# Mutating a nanobody against a C2 domain-containing protein

The target is a C2 domain-containing protein from Chondrichthyes.

Target sequence: MSAPDHDWFPTHLRVTVIRARGLRPKGKNGLNKCYTVIQLGEEKFVTSVKEGTLNPEWKEQCSLQLPLVLDSSDKWVLHLVVKQSNAVTPDKFLGHVFSLCFLFDRWYSLISKPNKAVKNRGQLQLTFQFLRDNMTASSYELSKFCERGKVHHLAF

Starting nanobody, numbered sequentially along the chain: QVQLVESGGGLVQAGGSLRLSCAASGSNFYIIQIGWYRQAPGKQRELVAAIFLFDDIDYADSVKGRFTISRDNAKNTVYLQMNSLKPGDTAVYYCNLTVLRGGVRQNYWGQGTQVTVSS

Modelled complex:
């Protein structure tokens, strides 16, 4: 192995939305039609709708293109919103989470919008994988990427 | 530093209209929510309208159908179109911005603009 390549950085973030639990009932008959919206910069993905549950399971992945510039910036904010799908009325907010660098595979507590009271909104289980040209990044490469980006770990 | 500049308040007769605007300036922040609150004398500050991420809009019940919030992302400006104004809408209106800055949630408030609705 040659000298370490400290110029490496990922090109994409793979996000897996595994499931949620303990969601607040916002749907008809006290059960929800749930989906999750995922955004990073201009990149946006929407999961399928899971009906009849307060504990939806998606197991759905997306790959989001990372910004090319590694300067410390709030452009690296990954944002997820869990919503109730409605046919006639506007879709309802169930909870959100945002994350910065140093993403951990875990359950994340869903939190209220700034204009709403703090409530227990359940949790969202996420996993993350940094990719370079669809290749899995090493632990070393990830630590270098996050050091450059330094808007991290305070989001939760 | 984030700065908020509000405009558009004033005196108007009941049934009239006003348009408030709030321009946000600064760098290195991610907008989570932007909107308007109001405070009448002797009352607590209350939400009027807010735009959360993904164009998720909330209105106070008292203004639904009469007020419309919108934003112009190119100008970092939020607007509140207030139609069919009532004396009960008399208050100081504050622009509010919730951002993520340096990984920390922060709230910024405008200095307020007076709206007075005469009967």
């Amino acid at each position: 192995m040659s000298a370490p390549d400290h110029d490496w950085f990922p090109t994409h973030l793979r996000v897996t939305v595994i499931r949620a639990r303990g969601l607040r009932p916002k749907g008809k008959n006290g059960l929800n039609k749930c989906y999750t919206v995922i955004q990073l910069g201009e990149e946006k993905f929407v999961t399928s709708v899971k009906e009849g549950t307060l504990n939806p399971e998606w197991k759905e992945q997306c790959s989001l293109q990372l910004p090319l510039v590694l300067d410390s910036s709030d452009k690296w904010v990954l944002h997820l919103v869990v919503k109730q799908s409605n046919a006639v009325t506007p879709d309802k907010f169930l909870g959100h989470v945002f994350s910065l660098c140093f993403l951990f595979d875990r359950w994340y507590s869903l939190i209220s919008k700034p204009n709403k009271a703090v409530k227990n909104r359940g949790q969202l289980q996420l996993t993350f994988q940094f990719l370079r040209d669809n290749m899995t990044a090493s632990s070393y490469e990830l630590s270098k990427f996050c050091e450059r980006g330094k808007v991290h770990h305070l989001a939760f | 530093q984030v700065q908020l500049v509000e405009s558009g308040g004033g005196l108007v007769q009941a049934g009239g209209s006003l348009r408030l605007s709030c321009a946000a300036s600064g760098s290195n922040f991610y907008i989570i929510q932007i909107g308007w609150y109001r405070q009448a004398p002797g009352k607590q500050r209350e939400l009027v309208a807010a735009i959360f991420l993904f164009d998720d809009i909330d209105y106070a019940d008292s203004v639904k159908g009469r007020f419309t919030i919108s934003r112009d992302n190119a100008k970092n400006t939020v607007y509140l179109q207030m139609n069919s104004l009532k004396p009960g809408d008399t208050a100081v209106y504050y622009c509010n911005l919730t951002v993520l800055r340096g990984g920390v949630r922060q709230n910024y408030w405008g200095q307020g603009t007076q709206v007075t609705v005469s009967s």

Every structure and every effect on binding described here comes from computation, not from an experiment.

1. The first variant combines F54N, D56R and R101H. The binder's F54 rests on the target's V37, Q39 and V81, its D56 forms a salt bridge with K113, and its R101 grazes D74. With these mutations, the binder is predicted to grip far worse. No reliable pose emerges. Losing an aromatic ring or reversing a charge could each be responsible.

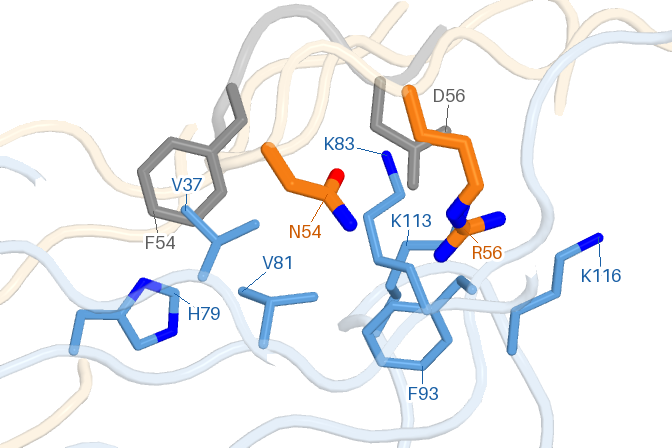
F54N and D56R overlaid on the earlier pose near the target's V37, V81 and K113, with old side chains gray, new ones orange and target residues blue. The close-ups each come from a single predicted structure, whose polar contacts are dashed; the description keeps to bonds found in a majority of the models.

2. Next come Y30M, L53F and D58E. The binder's Y30 lies against the target's D74 and V77, and L53 against H79, while D58 pairs with K113 and hydrogen-bonds to N115. Predicted binding deteriorates sharply. The binder has no dependable placement, so the three effects cannot be separated.

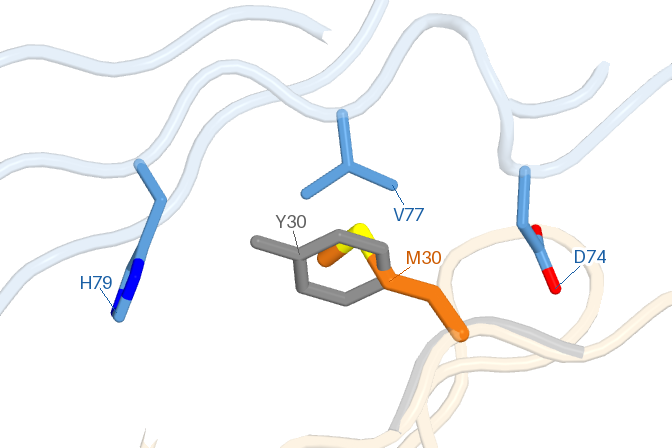
Y30M overlaid on the earlier pose, beside the target's D74, V77 and H79.

3. D56A, on its own, removes the binder carboxylate that pairs with the target's K113. The modelled complex appears far less stable than the running best, still the starting design. Its pose becomes uncertain, suggesting that this salt bridge helps anchor CDR2.

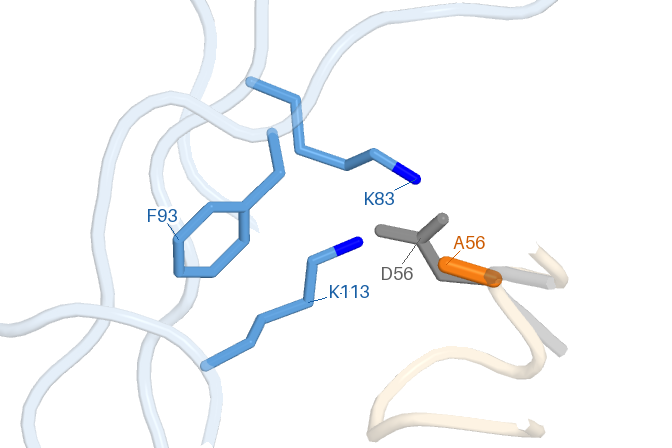
D56A overlaid on the earlier pose, with the target's K83, F93 and K113.

4. Y30A trims the CDR1 tyrosine that touches the target's D74 and V77. The predicted grip is much weaker, and no convincing arrangement is found. A methyl group probably cannot replace the fit of tyrosine against these loop residues.

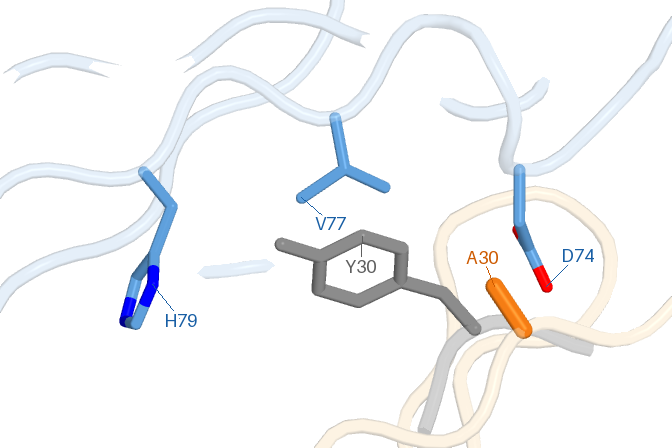
Y30A overlaid on the earlier pose, near the target's D74, V77 and H79.

5. F54W enlarges the CDR2 ring that sits on the target's V37, Q39 and V81. Computed binding improves. The tryptophan keeps those contacts and adds a hydrogen bond to Q39, while the binder's Y30 gains one to H79. An indole offers both a broad nonpolar face and an NH donor, which may suit strands that mix valines with a glutamine. This variant becomes the running best.

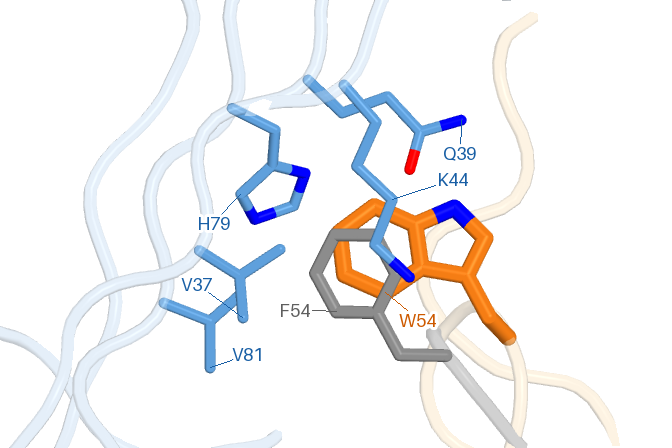
F54W among the target's V37, Q39 and V81.

6. Y30I replaces the binder tyrosine that now touches the target's V77 and hydrogen-bonds to H79. Carrying it, the modelled complex looks far less stable, with no trustworthy pose. Taken with Y30A, this suggests that a nonpolar side chain is not enough here: the tyrosine's ring, its hydroxyl or both seem to matter.

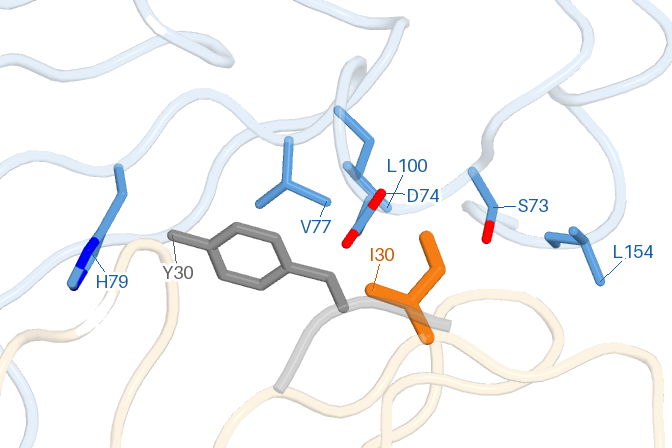
Y30I beside the target's D74, V77 and H79.

7. This variant makes L53F, D58K and T98P. The binder's L53 touches the target's H79, D58 engages K113 and N115, and T98 in CDR3 leans on P114. The binder is expected to grip far worse and cannot be placed with confidence. A lysine facing K113 could repel it, and proline could distort the backbone, but no mutation is isolated.

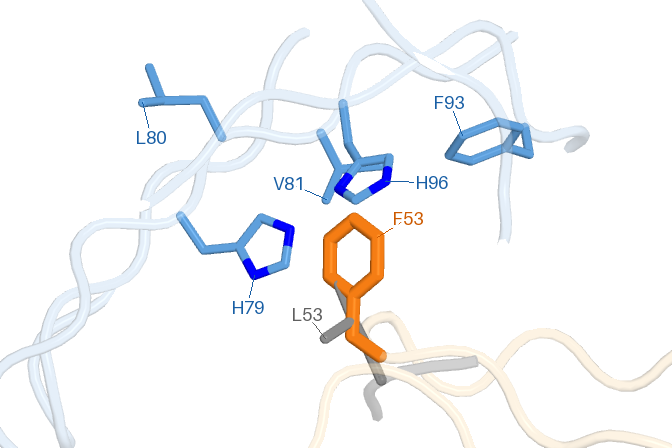
L53F overlaid on the earlier pose, near the target's H79, V81 and H96.

8. L100I shifts the branch point of a CDR3 side chain that lies on the target's V77 and F98. Predicted binding remains comparable. Isoleucine touches the same residues, so this nonpolar patch seems to accept either shape in this setting. The running best keeps its leucine.

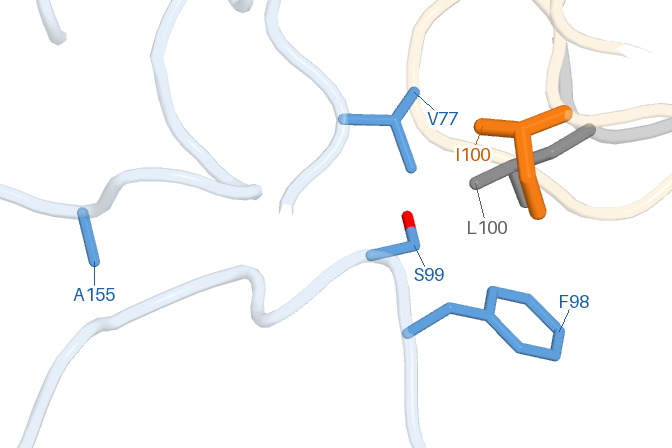
L100I against the target's V77 and F98.

9. D56R, now by itself, changes the binder's salt-bridge partner for the target's K113. The computed complex appears much less stable than the running best, and its pose is unresolved. As with alanine, the ion pair is no longer possible, and arginine also brings positive charge toward a lysine-rich loop.

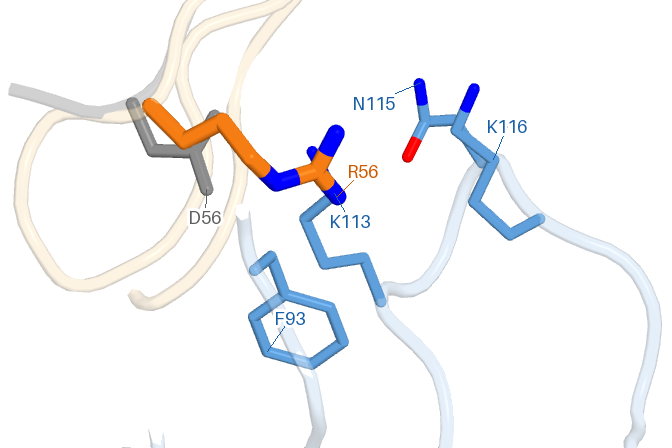
D56R overlaid on the earlier pose, with the target's F93, K113 and K116.

10. Y30W, F52R and L53M arrive together. The binder's Y30 contacts the target's V77 and H79, L53 also meets H79, and F52 nestles among V81, F93, H96, K113 and P114. The predicted grip is far poorer, with no credible docking. Putting a charge into F52's largely nonpolar niche is one plausible cause, and losing the tyrosine is another.

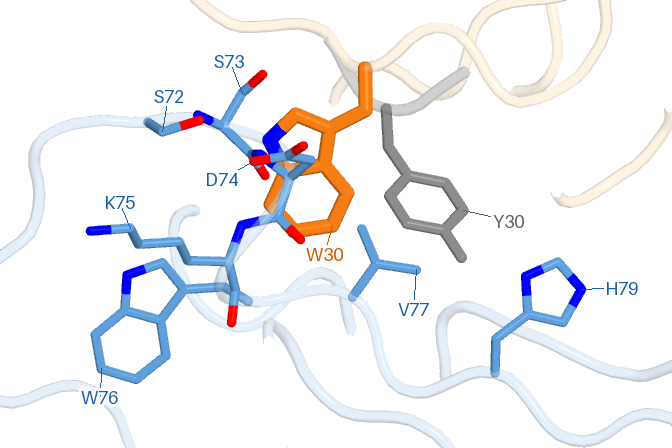
Y30W overlaid on the earlier pose, near the target's D74, V77 and H79.

11. Three CDR3 mutations follow: T98V, L100I and R105E. The binder's T98 touches the target's P114, its L100 covers V77 and F98, and R105 only brushes S112. Modelled binding improves. The new valine and isoleucine keep their predecessors' partners, and E105 lightly touches F98 and P114. Elsewhere, the binder's Y37 and N96 gain hydrogen bonds to the target's N115 as Q33, L47 and D58 let go of it, and D58 forms a salt bridge with K116. Valine may suit the proline ring better, and glutamate may suit the nearby lysines. L100I alone made little difference, but none of the three can be credited individually. All carry forward into the running best.

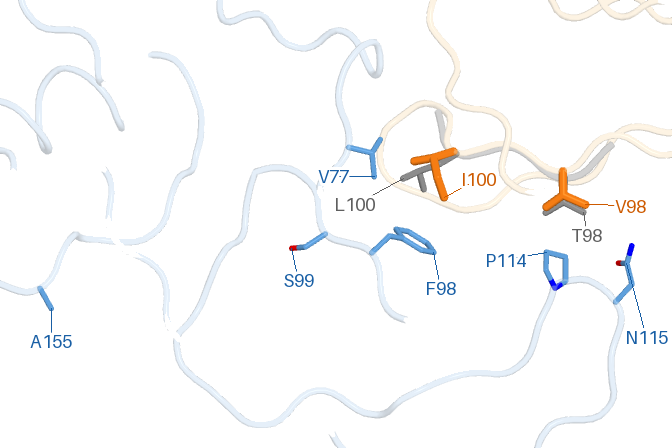
L100I and T98V with the target's V77, F98, P114 and N115.

12. F52Q, L53N and D56F all alter CDR2. The binder's F52 contacts the target's F93, H96, K113 and P114, L53 touches H79, and D56 pairs with K113. The predicted complex appears far less stable. Q52 retains only K113, N53 skims Q39 and H79, and F56 settles against K83, D91, K92 and F93. The binder's W54 moves from V37 and Q39 to H79 and F93, and D58 loses K116. The new packing apparently cannot make up for the lost aromatic contacts and salt bridges.

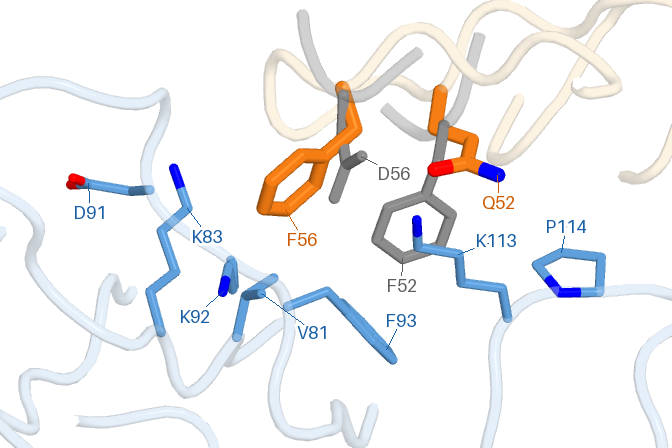
D56F and F52Q near the target's K83, F93, K113 and P114.

13. Next are D56Y, N96Q and G103L. The binder's D56 pairs with the target's K113, N96 hydrogen-bonds to N115, and G103 makes glancing contact with the target's D74 and L100. The expected grip is much worse, and the pose is left in doubt. Losing D56 could be enough to explain this, so little is learned about the other two.

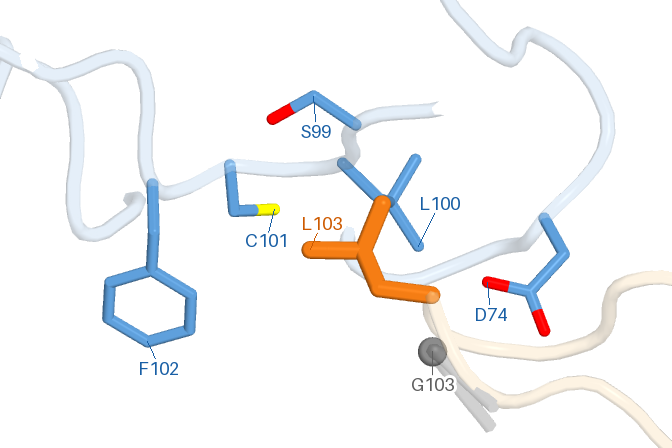
G103L overlaid on the earlier pose, beside the target's D74 and L100.

14. This variant pairs F52N with D55E and R101K. The binder's F52 sits against the target's F93, H96, K113 and P114, while D55 just reaches K83 and R101 just reaches D74. Computed binding deteriorates greatly, leaving no reliable geometry. Two mutations preserve charge at marginal contacts, making the lost ring the likeliest cause, though it is not tested alone.

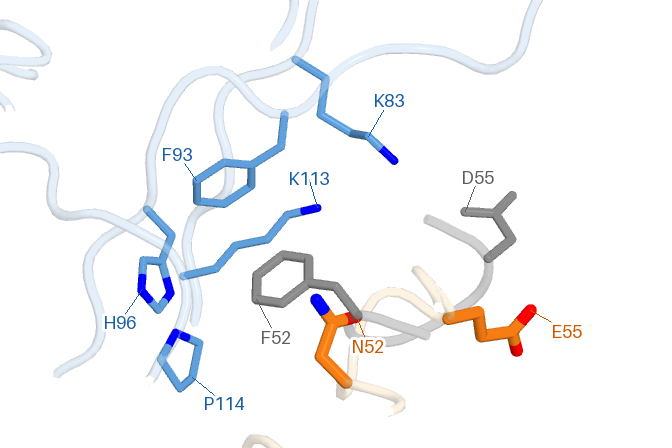
F52N and D55E near the target's K83, F93, H96 and P114.

15. A50P, L53W and W54F are made together in CDR2. The binder's A50 has no consistent target contact, L53 touches H79, and W54 covers V37, Q39 and V81, hydrogen-bonding to Q39. The modelled complex appears more stable than the running best. W53 takes over the tryptophan's contacts, including the hydrogen bond, and also covers H79. F54 only grazes K44, and P50 still has no steady partner. The binder's I32 picks up the target's F98, and W109 picks up N115. Position 53 may be a better perch for the indole, with proline perhaps shaping the loop, but their contributions are not separated. The running best now includes all three.

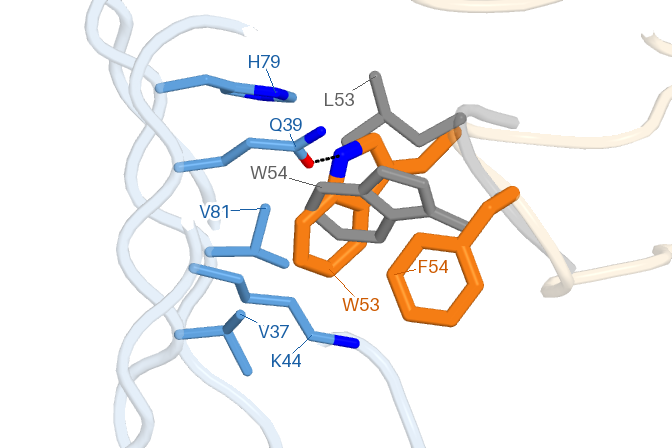
L53W and W54F with the target's V37, Q39, K44, H79 and V81.

16. I100L restores the binder's original leucine where isoleucine touches the target's V77 and F98. The binder is predicted to grip worse. Leucine keeps both contacts and even reaches the target's own L100, so the contacts do not explain the drop. Since the two residues were comparable in variant 8, the preference may depend on the mutations made since. Isoleucine stays.

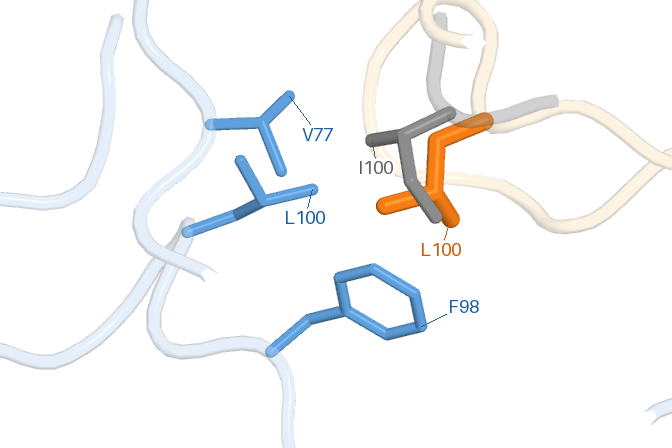
I100L beside the target's V77, F98 and L100.

17. D56K puts a lysine in place of the binder aspartate paired with the target's K113. Predicted binding deteriorates steeply, and no dependable pose remains. Like alanine and arginine, lysine cannot supply the negative charge this site appears to need.

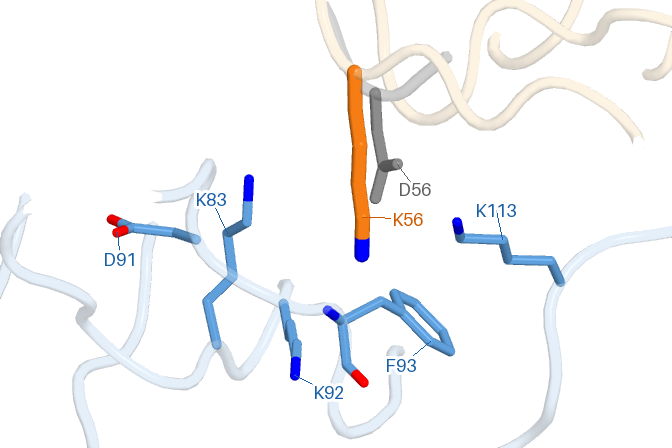
D56K overlaid on the earlier pose, near the target's K83, K92 and K113.

The best design overall is variant 15, which has a confidently modelled interface and is predicted to bind far better than the start. It carries A50P, L53W, T98V, L100I and R105E, with position 54 back at phenylalanine.

Final sequence: QVQLVESGGGLVQAGGSLRLSCAASGSNFYIIQIGWYRQAPGKQRELVAPIFWFDDIDYADSVKGRFTISRDNAKNTVYLQMNSLKPGDTAVYYCNLVVIRGGVEQNYWGQGTQVTVSS

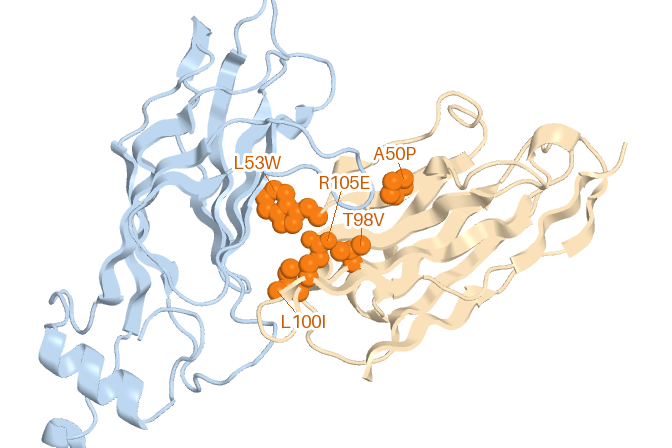
The whole final complex, with the target pale blue, the binder pale orange and side chains that differ from the start as orange spheres.

So what does this target want? On its strands, the predictions favor aromatic side chains. A binder tryptophan covers the target's V37, Q39 and V81 and hydrogen-bonds to Q39, and in the best design it does so from position 53, where it also reaches H79. The binder's Y30 lies on V77 and hydrogen-bonds to H79. Its F52 fills the niche around F93, H96 and P114, although that position was only changed in combination.

At the target's K113 to K116 loop, the predictions favor acids and hydrogen-bonding groups: the binder's D56 for K113, D58 for K116, and Y37, N96 and N107 for N115. Branched nonpolar residues suit the nearby patch, with the binder's I32, V98 and I100 covering the target's V77, F98 and P114 between them. The binder's R101 and the backbone of G102 hold the target's D74.

The clearest things to avoid are replacing the binder's D56 or Y30, since every variant that did so is predicted to bind far worse. Polar or charged residues at 52 also look risky, and isoleucine is preferred to leucine at 100 once the other mutations are in place.